The target is cleavage and polyadenylation specificity factor subunit 5.

Target sequence: MSVVPPNRSQTGWPRGVNQFGMREEFDKIGMRRTVEGVLIVHEHRLPHVLLLQLGTTFFKLPGGELNPGEDEVEGLKRLMTEILGRQDGVLQDWVIDDCIGNWWRPNFEPPQYPYIPAHITKPKEHKKLFLVQLQEKALFAVPKNYKLVAAPLFELYDNAPGYGPIISSLPQLLSRFNFIYN

Starting minibinder sequence: LGTVRAERPEDPTYPRLRFRQMVLEKELGVSLEDAQRFFEYLSSLPSEEAKIRFLREEVARFEAELRRRQ

This is the structural model for those sequences.
């Protein structure tokens, strides 16, 4: 039996809001826990964030939903490997030491906030963003229907129309780090 | 594309200035080449203190330019 790459469209890749599906899932297992990786690379010491582009206008961070009871960091490593794993079968050594952001979905609706709004006792989703570092260069397996793009930080800044509120917040979240370029 | 390691600065002034500098690059329409040269120079500085001094000067220069355009 040969090993078949996972069907990336069916993995824990982060889903948008499906009111009926999300509500049913919430009733069964409670708040959705989502983790996403912010993977930084550089071109001549200009830092870029790696994004997955669907079509021409929609961008996502690699990541997905945690299984019940799954550790956040181990789950993110699993998801990163499923989504961007090396093509040569060697497991990528993802270095994840920093949570850089938290977002909450208070209702079964698209809006998400970097805080739990007042009077919300049962948020429907908690999304955590982690800085992901590579030990060495790697060839990524890009999911079908997506392109892997590298966006410089200033392109993301104040550009919620282009990238949504979460990705456009990354320049502020990342400003606290001093990057060392290899 | 190269790999990046991250470390946390000890002085909270550093992230404040870094973020302000990125905002100003966007507002002034700084070219990709100039942004690249900026980060090359910033990364070459030997200490967090030196980076903070450089950032203060650059932010001040960019803020003056933005004010002049008004």
């Amino acid at each position: 039996m040969s090993v078949v790459p996972p069907n990336r469209s069916q993995t824990g890749w982060p889903r948008g809001v499906n009111q009926f599906g999300m509500r049913e899932e919430f009733d069964k297992i409670g708040m959705r826990r989502t983790v996403e990786g912010v993977l930084i690379v550089h071109e001549h010491r200009l830092p870029h964030v790696l994004l997955l582009q669907l079509g021409t206008t929609f961008f996502k961070l690699p990541g997905g939903e945690l299984n019940p009871g799954e550790d956040e960091v181990e789950g993110l490593k699993r998801l990163m490997t499923e989504i961007l794993g090396r093509q040569d079968g060697v497991l990528q050594d993802w270095v994840i030491d920093d949570c850089i952001g938290n977002w909450w979905r208070p209702n079964f609706e698209p809006p998400q906030y970097p805080y739990i709004p007042a009077h919300i006792t049962k948020p429907k989703e908690h999304k955590k963003l982690f800085l992901v570092q590579l030990q060495e260069k790697a060839l990524f397996a890009v999911p079908k229907n997506y392109k892997l793009v590298a966006a410089p930080l200033f392109e993301l800044y104040d550009n919620a129309p282009g990238y949504g509120p979460i990705i456009s917040s990354l320049p502020q979240l990342l400003s606290r780090f001093n990057f060392i370029y290899n | 594309l190269g790999t990046v390691r991250a470390e946390r600065p000890e002085d909270p002034t550093y992230p404040r200035l870094r973020f302000r500098q990125m905002v100003l690059e966007k507002e002034l329409g700084v070219s990709l080449e100039d942004a690249q040269r900026f980060f090359e120079y910033l990364s070459s500085l030997p200490s967090e203190e030196a980076k903070i001094r450089f950032l203060r000067e650059e932010v001040a220069r960019f803020e003056a330019e933005l004010r002049r355009r008004q």

All structures and binding outcomes described here are computed predictions, not measurements.

## Variant 1: Glu48 to Arg

Changing Glu48 to Arg, in the binder's third helix, is predicted to strengthen binding greatly. The glutamate has no stable contact with the target, and the arginine only grazes target Asn178. Other contacts shift: binder Pro9 moves from target Arg176 to Asn178, while binder Ala6 and Pro15 settle against target Leu131 and Phe177, respectively.

The arginine's own contact hardly explains so large a gain, which may come from a better seating of the binder as a whole. This variant becomes the template, the design on which further mutations are made.

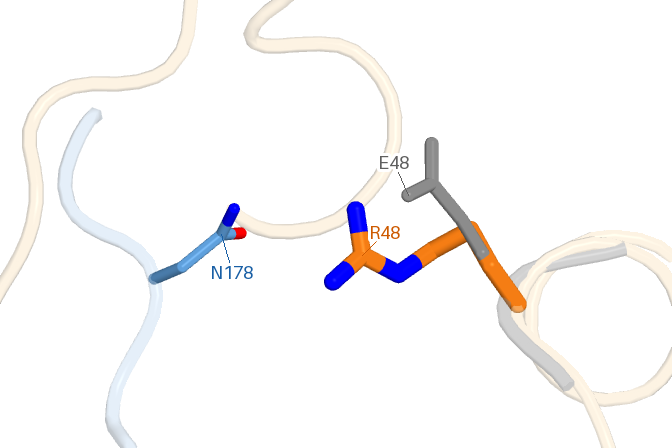
Glu48 to Arg near target Asn178, with the old binder overlaid on the new pose, the old side chain in gray, the new one in orange and the target in blue. The close-ups each come from a single predicted structure, whose polar contacts are dashed; the discussion ignores those that don't recur across predictions.

## Variant 2: Val4 to Ala, Arg18 to Val

Together, Val4 to Ala in the binder's strand and Arg18 to Val in its first helix are predicted to strengthen binding. Val4 touches target Ile40, Val41, His42, Phe179 and Tyr181, of which alanine keeps only Ile40 and Tyr181. Position 18 also gives up its contact with target Phe179.

Elsewhere, binder Glu40 gains a hydrogen bond to target His44, but the contacts at the mutated sites offer no clear reason for the improvement. Both mutations enter the template.

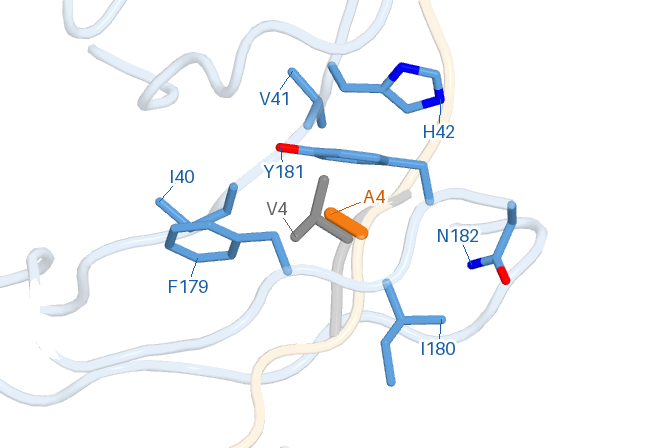
Val4 to Ala among target Ile40, Val41, His42, Phe179 and Tyr181.

## Variant 3: Ala4 to Val

Reverting Ala4 to Val leaves predicted binding about the same. Valine recovers its contacts with target Val41, His42 and Phe179 to no evident benefit, so either small hydrophobic residue seems to fit. This suggests that Arg18 to Val supplies the previous gain. The template keeps Ala4.

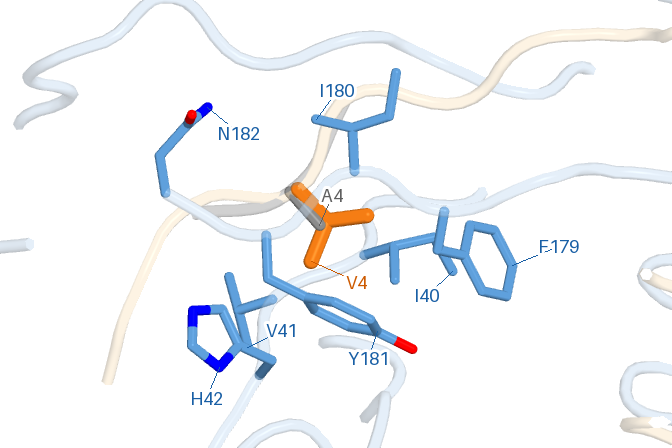
Ala4 to Val, with target Ile40, Val41, His42, Phe179 and Tyr181 around it.

## Variant 4: Glu25 to Met

In the first helix, Glu25 to Met is predicted to strengthen binding. Both side chains merely brush target Phe154, so added packing is not an obvious cause. One possibility is that a neutral, greasy methionine suits the edge of this aromatic ring better than a carboxylate, which prefers to stay surrounded by water. Met25 is carried forward.

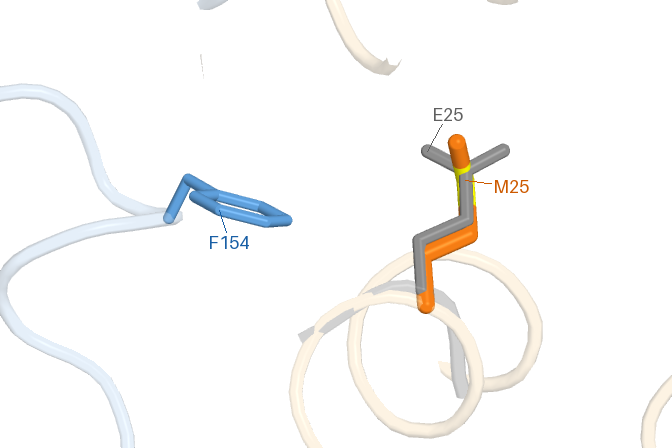
Glu25 to Met beside target Phe154.

## Variant 5: Glu7 to Arg, Ser43 to Tyr

Pairing Glu7 to Arg in the strand with Ser43 to Tyr in the second helix makes little difference to predicted binding. Despite its reversed charge, position 7 still lies against target Ile180 and keeps its backbone hydrogen bond with target Asn178, a bond that needs no particular side chain. Tyr43 retains serine's contact with target Arg45 and also reaches Tyr181. Neither mutation is kept.

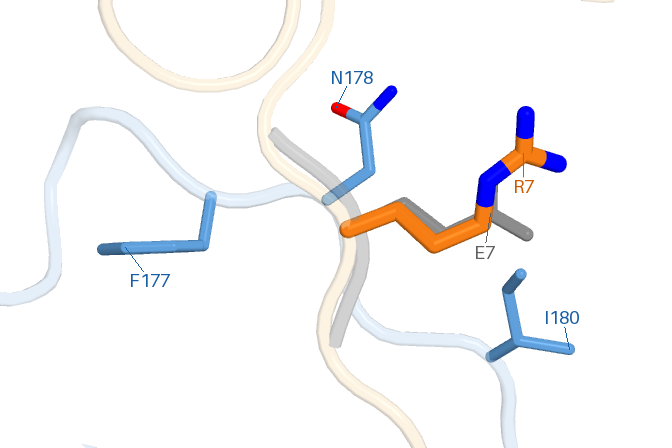
Glu7 to Arg alongside target Phe177, Asn178 and Ile180.

## Variant 6: Val30 to Ile

Predicted binding holds steady with Val30 to Ile, in the loop between the first two helices. Both residues sit at the very limit of contact with target Phe154, so the extra carbon probably has little to press against. Val30 stays.

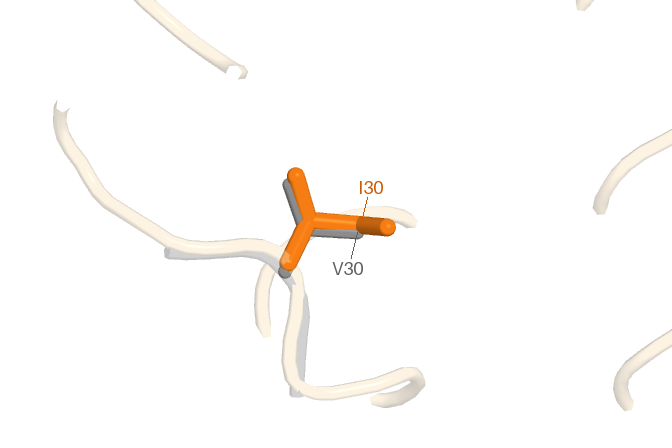
Val30 to Ile, with no target residue near enough to be drawn.

## Variant 7: Arg5 to Gln

The strand mutation Arg5 to Gln is predicted to leave binding essentially unchanged. Glutamine trades arginine's packing against target Ile180 for a hydrogen bond to the backbone of target Leu134. The backbone pairing with Ile180 survives, and it may be what matters most at this position. The template retains Arg5.

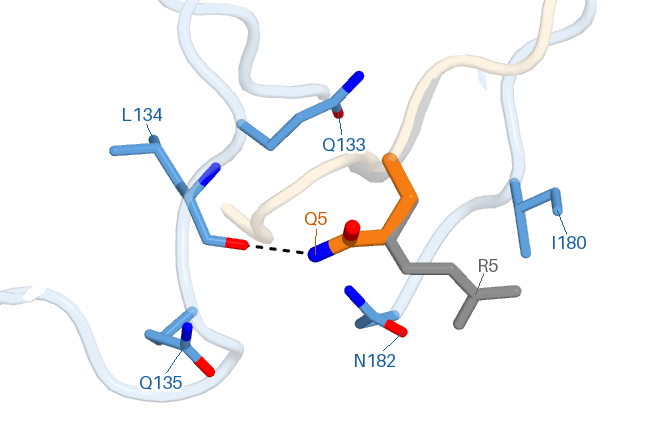
Arg5 to Gln near target Gln133, Leu134 and Ile180.

## Variant 8: Ala6 to Glu, Arg16 to Phe

Combining Ala6 to Glu in the strand with Arg16 to Phe in the first helix is predicted to weaken binding. Ala6 nestles among target Leu131, Phe177 and Phe179. Glutamate adds a hydrogen bond to target Gln133, but it loses Phe177 and brings a charge into hydrophobic surroundings, which is usually costly.

Meanwhile, Phe16 loses arginine's contact with target Arg176, and the salt bridge between binder Arg8 and target Asp98 disappears. Burying the glutamate is a plausible cause, though it is not tested alone. Both mutations are dropped.

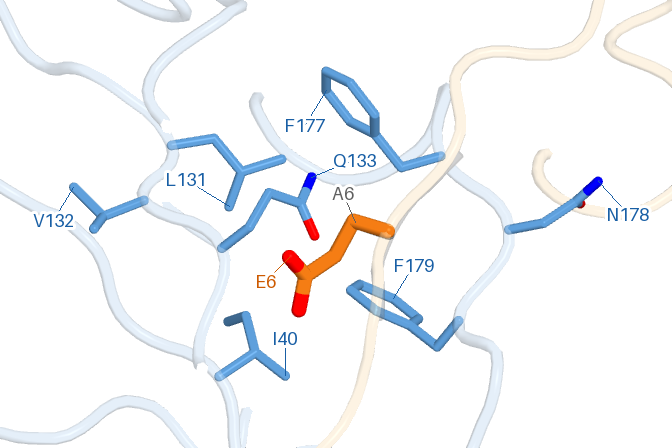
Ala6 to Glu amid target Ile40, Leu131, Gln133, Phe177 and Phe179.

## Variant 9: Gly2 to Arg, Leu32 to Tyr

This variant carries Gly2 to Arg in the strand and Leu32 to Tyr in the second helix, and the pair is predicted to weaken binding. Arg2 keeps the backbone pairing with target His42 and adds a hydrogen bond to the backbone of target Asn182. Tyr32 leaves target Phe154, where the leucine rests, for Leu46, His48 and Pro152, and forms hydrogen bonds to target Glu43 and His48.

New hydrogen bonds must compete with water, and these may not repay the lost hydrophobic contact or the loss of glycine's flexibility. The template is unchanged.

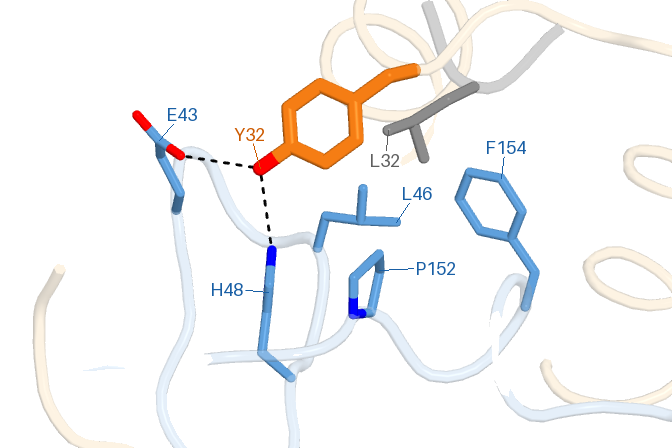
Leu32 to Tyr with target Glu43, Leu46, His48, Pro152 and Phe154.

## Variant 10: Lys26 to Met

A single mutation in the first helix, Lys26 to Met, is predicted to weaken binding sharply. The lysine lies against target Phe154 and donates hydrogen bonds to the backbone of Phe154 and Tyr157. Methionine packs against both residues but has no such donor.

These target residues lie around the end of a helix, where exposed carbonyl oxygens typically welcome a positive amine. Losing that match is the likely cost, and Lys26 remains.

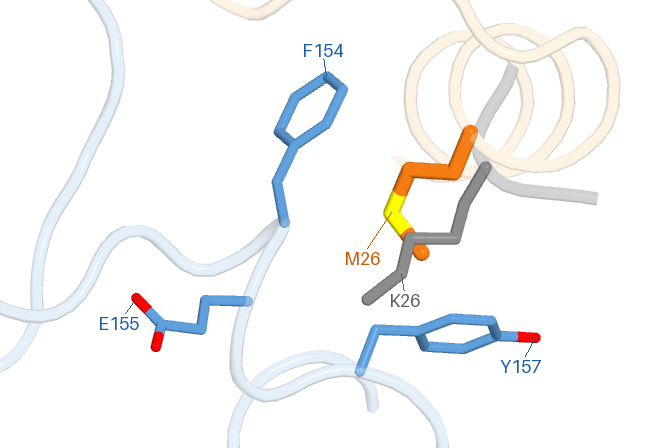
Lys26 to Met next to target Phe154, Glu155 and Tyr157.

## Variant 11: Pro15 to Ser, Gln36 to Val

Binding is predicted to weaken with Pro15 to Ser in the first helix and Gln36 to Val in the second. Pro15 rests on target Arg176, Phe177 and Asn178. Serine keeps the first two contacts and forms hydrogen bonds with target Ser175 and Asn178, but it lacks proline's rigidity.

Val36 still touches target His44 while losing Leu46, and valine is generally less comfortable in a helix than glutamine. Either mutation could be responsible, and neither is adopted.

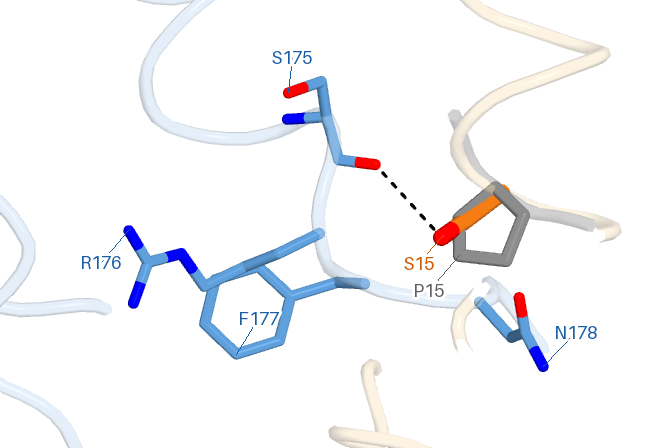
Pro15 to Ser against target Ser175, Arg176, Phe177 and Asn178.

## Variant 12: Met22 to Phe, Glu40 to Gln

Met22 to Phe in the first helix, made with Glu40 to Gln in the second, is predicted to weaken binding. The ring keeps methionine's contacts with target Leu153, Phe154 and Tyr157 and adds Pro171, yet nearby binder Lys26 loses its hydrogen bond to the Tyr157 backbone. Gln40 loses both the hydrogen bond to target His44 and the contact with target Arg45.

The bulkier ring may disturb the lysine, or the target's histidine and arginine may prefer an acidic neighbor. The template keeps Met22 and Glu40.

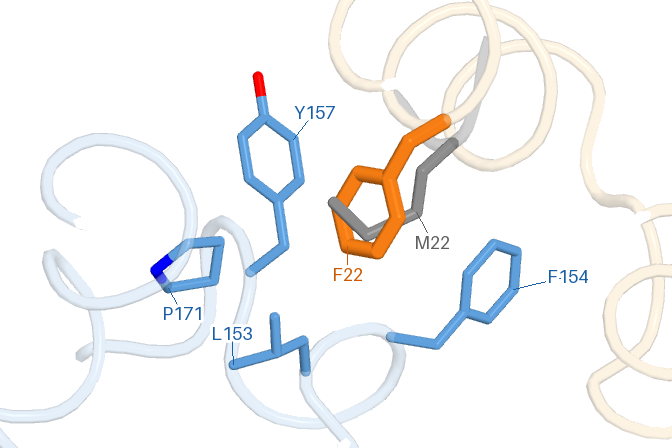
Met22 to Phe facing target Leu153, Phe154, Tyr157 and Pro171.

## Variant 13: Leu1 to Lys, Phe39 to Tyr

Leu1 to Lys at the binder's N terminus and Phe39 to Tyr in the second helix have no appreciable joint effect on predicted binding. Lys1 stays on target Glu43 but lets go of Val41, while Tyr39 keeps target Leu46 and adds Arg45. Both sites appear tolerant, although opposing effects could be cancelling. Neither mutation goes forward.

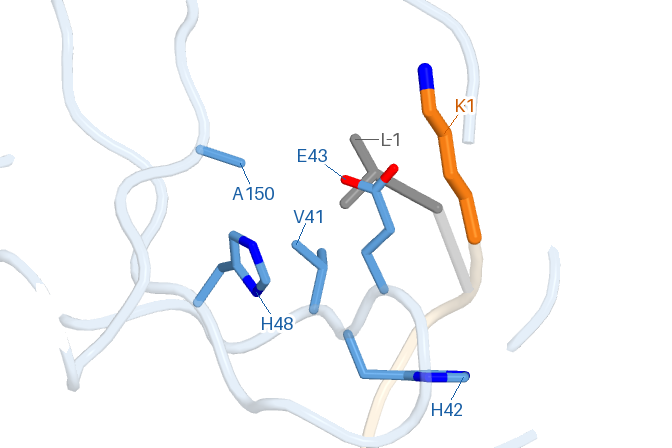
Leu1 to Lys near target Val41, Glu43 and Ala150.

## Variant 14: Glu33 to Arg, Asp34 to Gly

Two neighboring mutations in the second helix, Glu33 to Arg and Asp34 to Gly, are predicted to strengthen binding. Neither position has a lasting contact with the target before or after, although binder Phe39 now reaches target Arg45.

The contacts explain little here. Removing two negative charges and adding a positive one might improve longer-range electrostatics or adjust how the helix sits. Both mutations join the template.

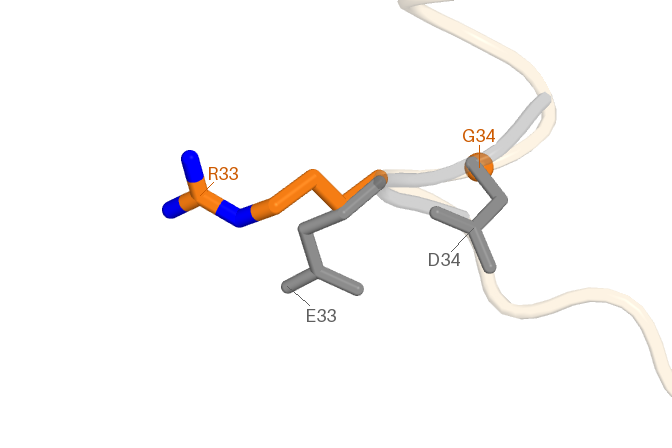
Glu33 to Arg and Asp34 to Gly, with no target residue close enough to appear.

## Variant 15: Lys26 to Ile

Back in the first helix, Lys26 to Ile is predicted to weaken binding. In this template, the lysine forms hydrogen bonds to the backbone of target Phe154, Glu155 and Tyr157. Isoleucine preserves the packing against Phe154 and Tyr157 but none of those bonds. As with methionine, hydrophobic contact seems unable to replace the amine, so Lys26 stays.

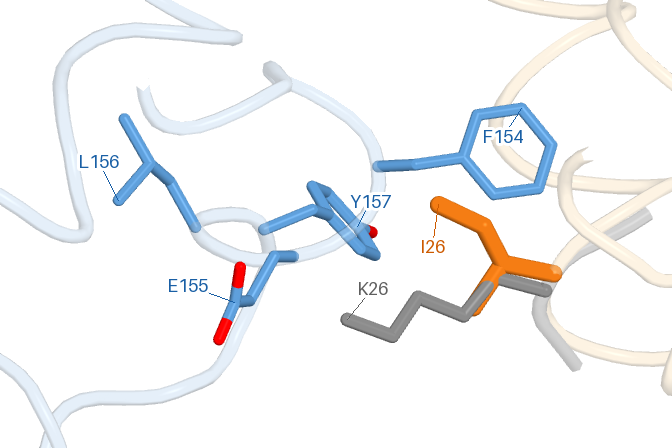
Lys26 to Ile beside target Phe154, Glu155, Leu156 and Tyr157.

## Variant 16: Glu7 to Asp, Arg16 to Tyr

With Glu7 to Asp in the strand and Arg16 to Tyr in the first helix, predicted binding is much as before. The shorter Asp7 no longer reaches target Ile180 but maintains the backbone pairing with Asn178. Tyr16 only skims target Ser175, giving up arginine's hydrogen bond to it and the contact with target Arg176.

An aromatic residue thus seems acceptable at position 16, which adds to the suspicion that Ala6 to Glu is the trouble in variant 8. The template stays as it is.

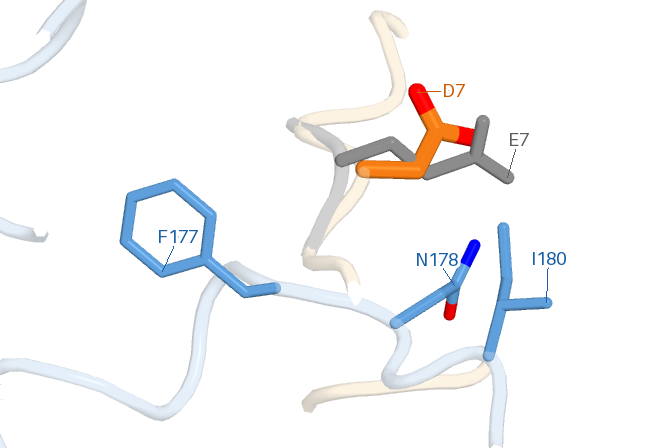
Glu7 to Asp by target Phe177, Asn178 and Ile180.

## Variant 17: Ser43 to Ala

Trimming Ser43 to Ala in the second helix is predicted neither to strengthen nor to weaken binding appreciably. Both residues touch target Arg45, suggesting that the hydroxyl contributes little. Ser43 is retained.

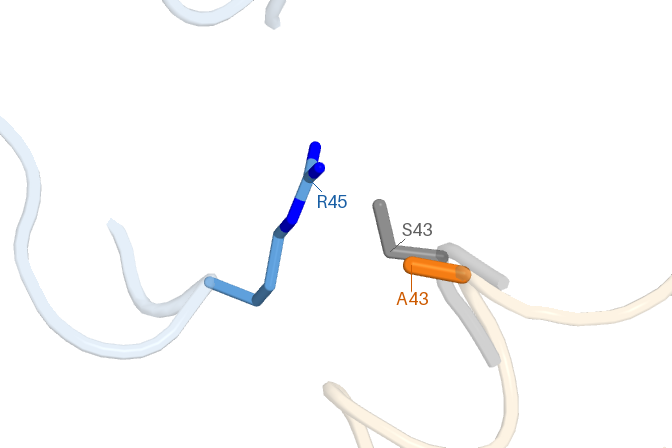
Ser43 to Ala next to target Arg45.

## Variant 18: Gly2 to Ser, Ala4 to Phe

Two strand mutations, Gly2 to Ser and Ala4 to Phe, are predicted to weaken binding severely. Ser2 keeps the backbone pairing with target His42. Phe4 adds target Val41, His42, Pro47 and Phe179 to alanine's contacts with Ile40 and Tyr181.

Between the two mutations, however, binder Thr3 loses its hydrogen bonds with target Asn182 and its contact with Glu136. The large ring may wedge the strand away from the target, though a role for the serine cannot be excluded. Both mutations are discarded.

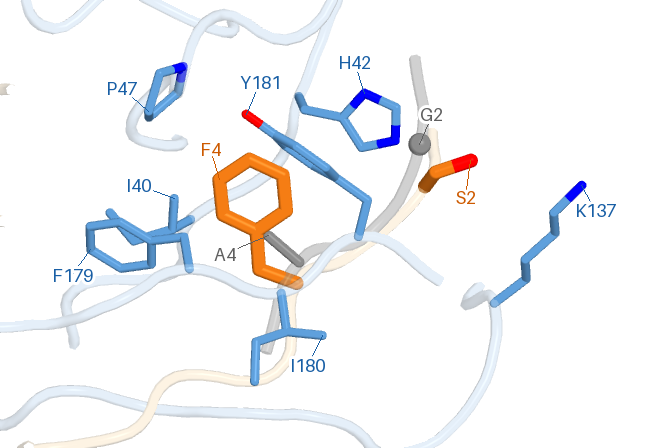
Ala4 to Phe and Gly2 to Ser among target Ile40, His42, Pro47, Phe179 and Tyr181.

## The final design

The best design overall is variant 14, which is predicted to bind far more strongly than the starting minibinder. It carries Val4 to Ala, Arg18 to Val, Glu25 to Met, Glu33 to Arg, Asp34 to Gly and Glu48 to Arg.

Final sequence: LGTARAERPEDPTYPRLVFRQMVLMKELGVSLRGAQRFFEYLSSLPSREAKIRFLREEVARFEAELRRRQ

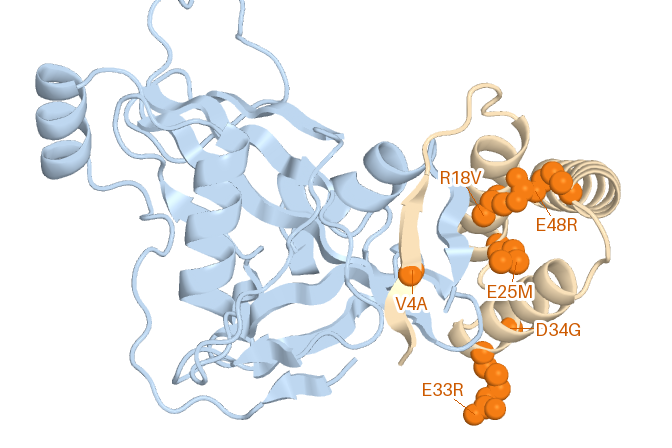
The whole final complex, with the target in pale blue, the binder in pale orange and the side chains that differ from the start as orange spheres.

## What this target wants from a binder

The predictions favor a strand, binder residues 2 to 7, whose backbone pairs with target His42, Asn178, Ile180 and Asn182. Side chains facing the hydrophobic surface there do best when small: alanine or valine at position 4 and alanine at 6. Positions 5 and 7 accept other polar residues, while both variants that replace Gly2 fare worse, each alongside another mutation.

In the first helix, the clearest preference is for Lys26, whose amine meets the target backbone from Phe154 to Tyr157. Binder Phe19, Met22, Val23 and Leu32 supply hydrophobic packing around it, and Pro15 rests on target residues 176 to 178. From the second helix, Gln36, an aromatic residue at 39 and Glu40 cover target His44, Arg45 and Leu46. Support for these other positions comes only from modelled contacts or paired mutations, so it is less direct.

The predicted gains arise at the margins of the interface or beyond it, with Arg48, Met25, probably Val18, and the pair Arg33 and Gly34. The predictions argue against a hydrophobic replacement for Lys26 and, more tentatively, against a charge at position 6 or bulky rings at 4, 22 and 32, where new contacts come at the expense of existing ones.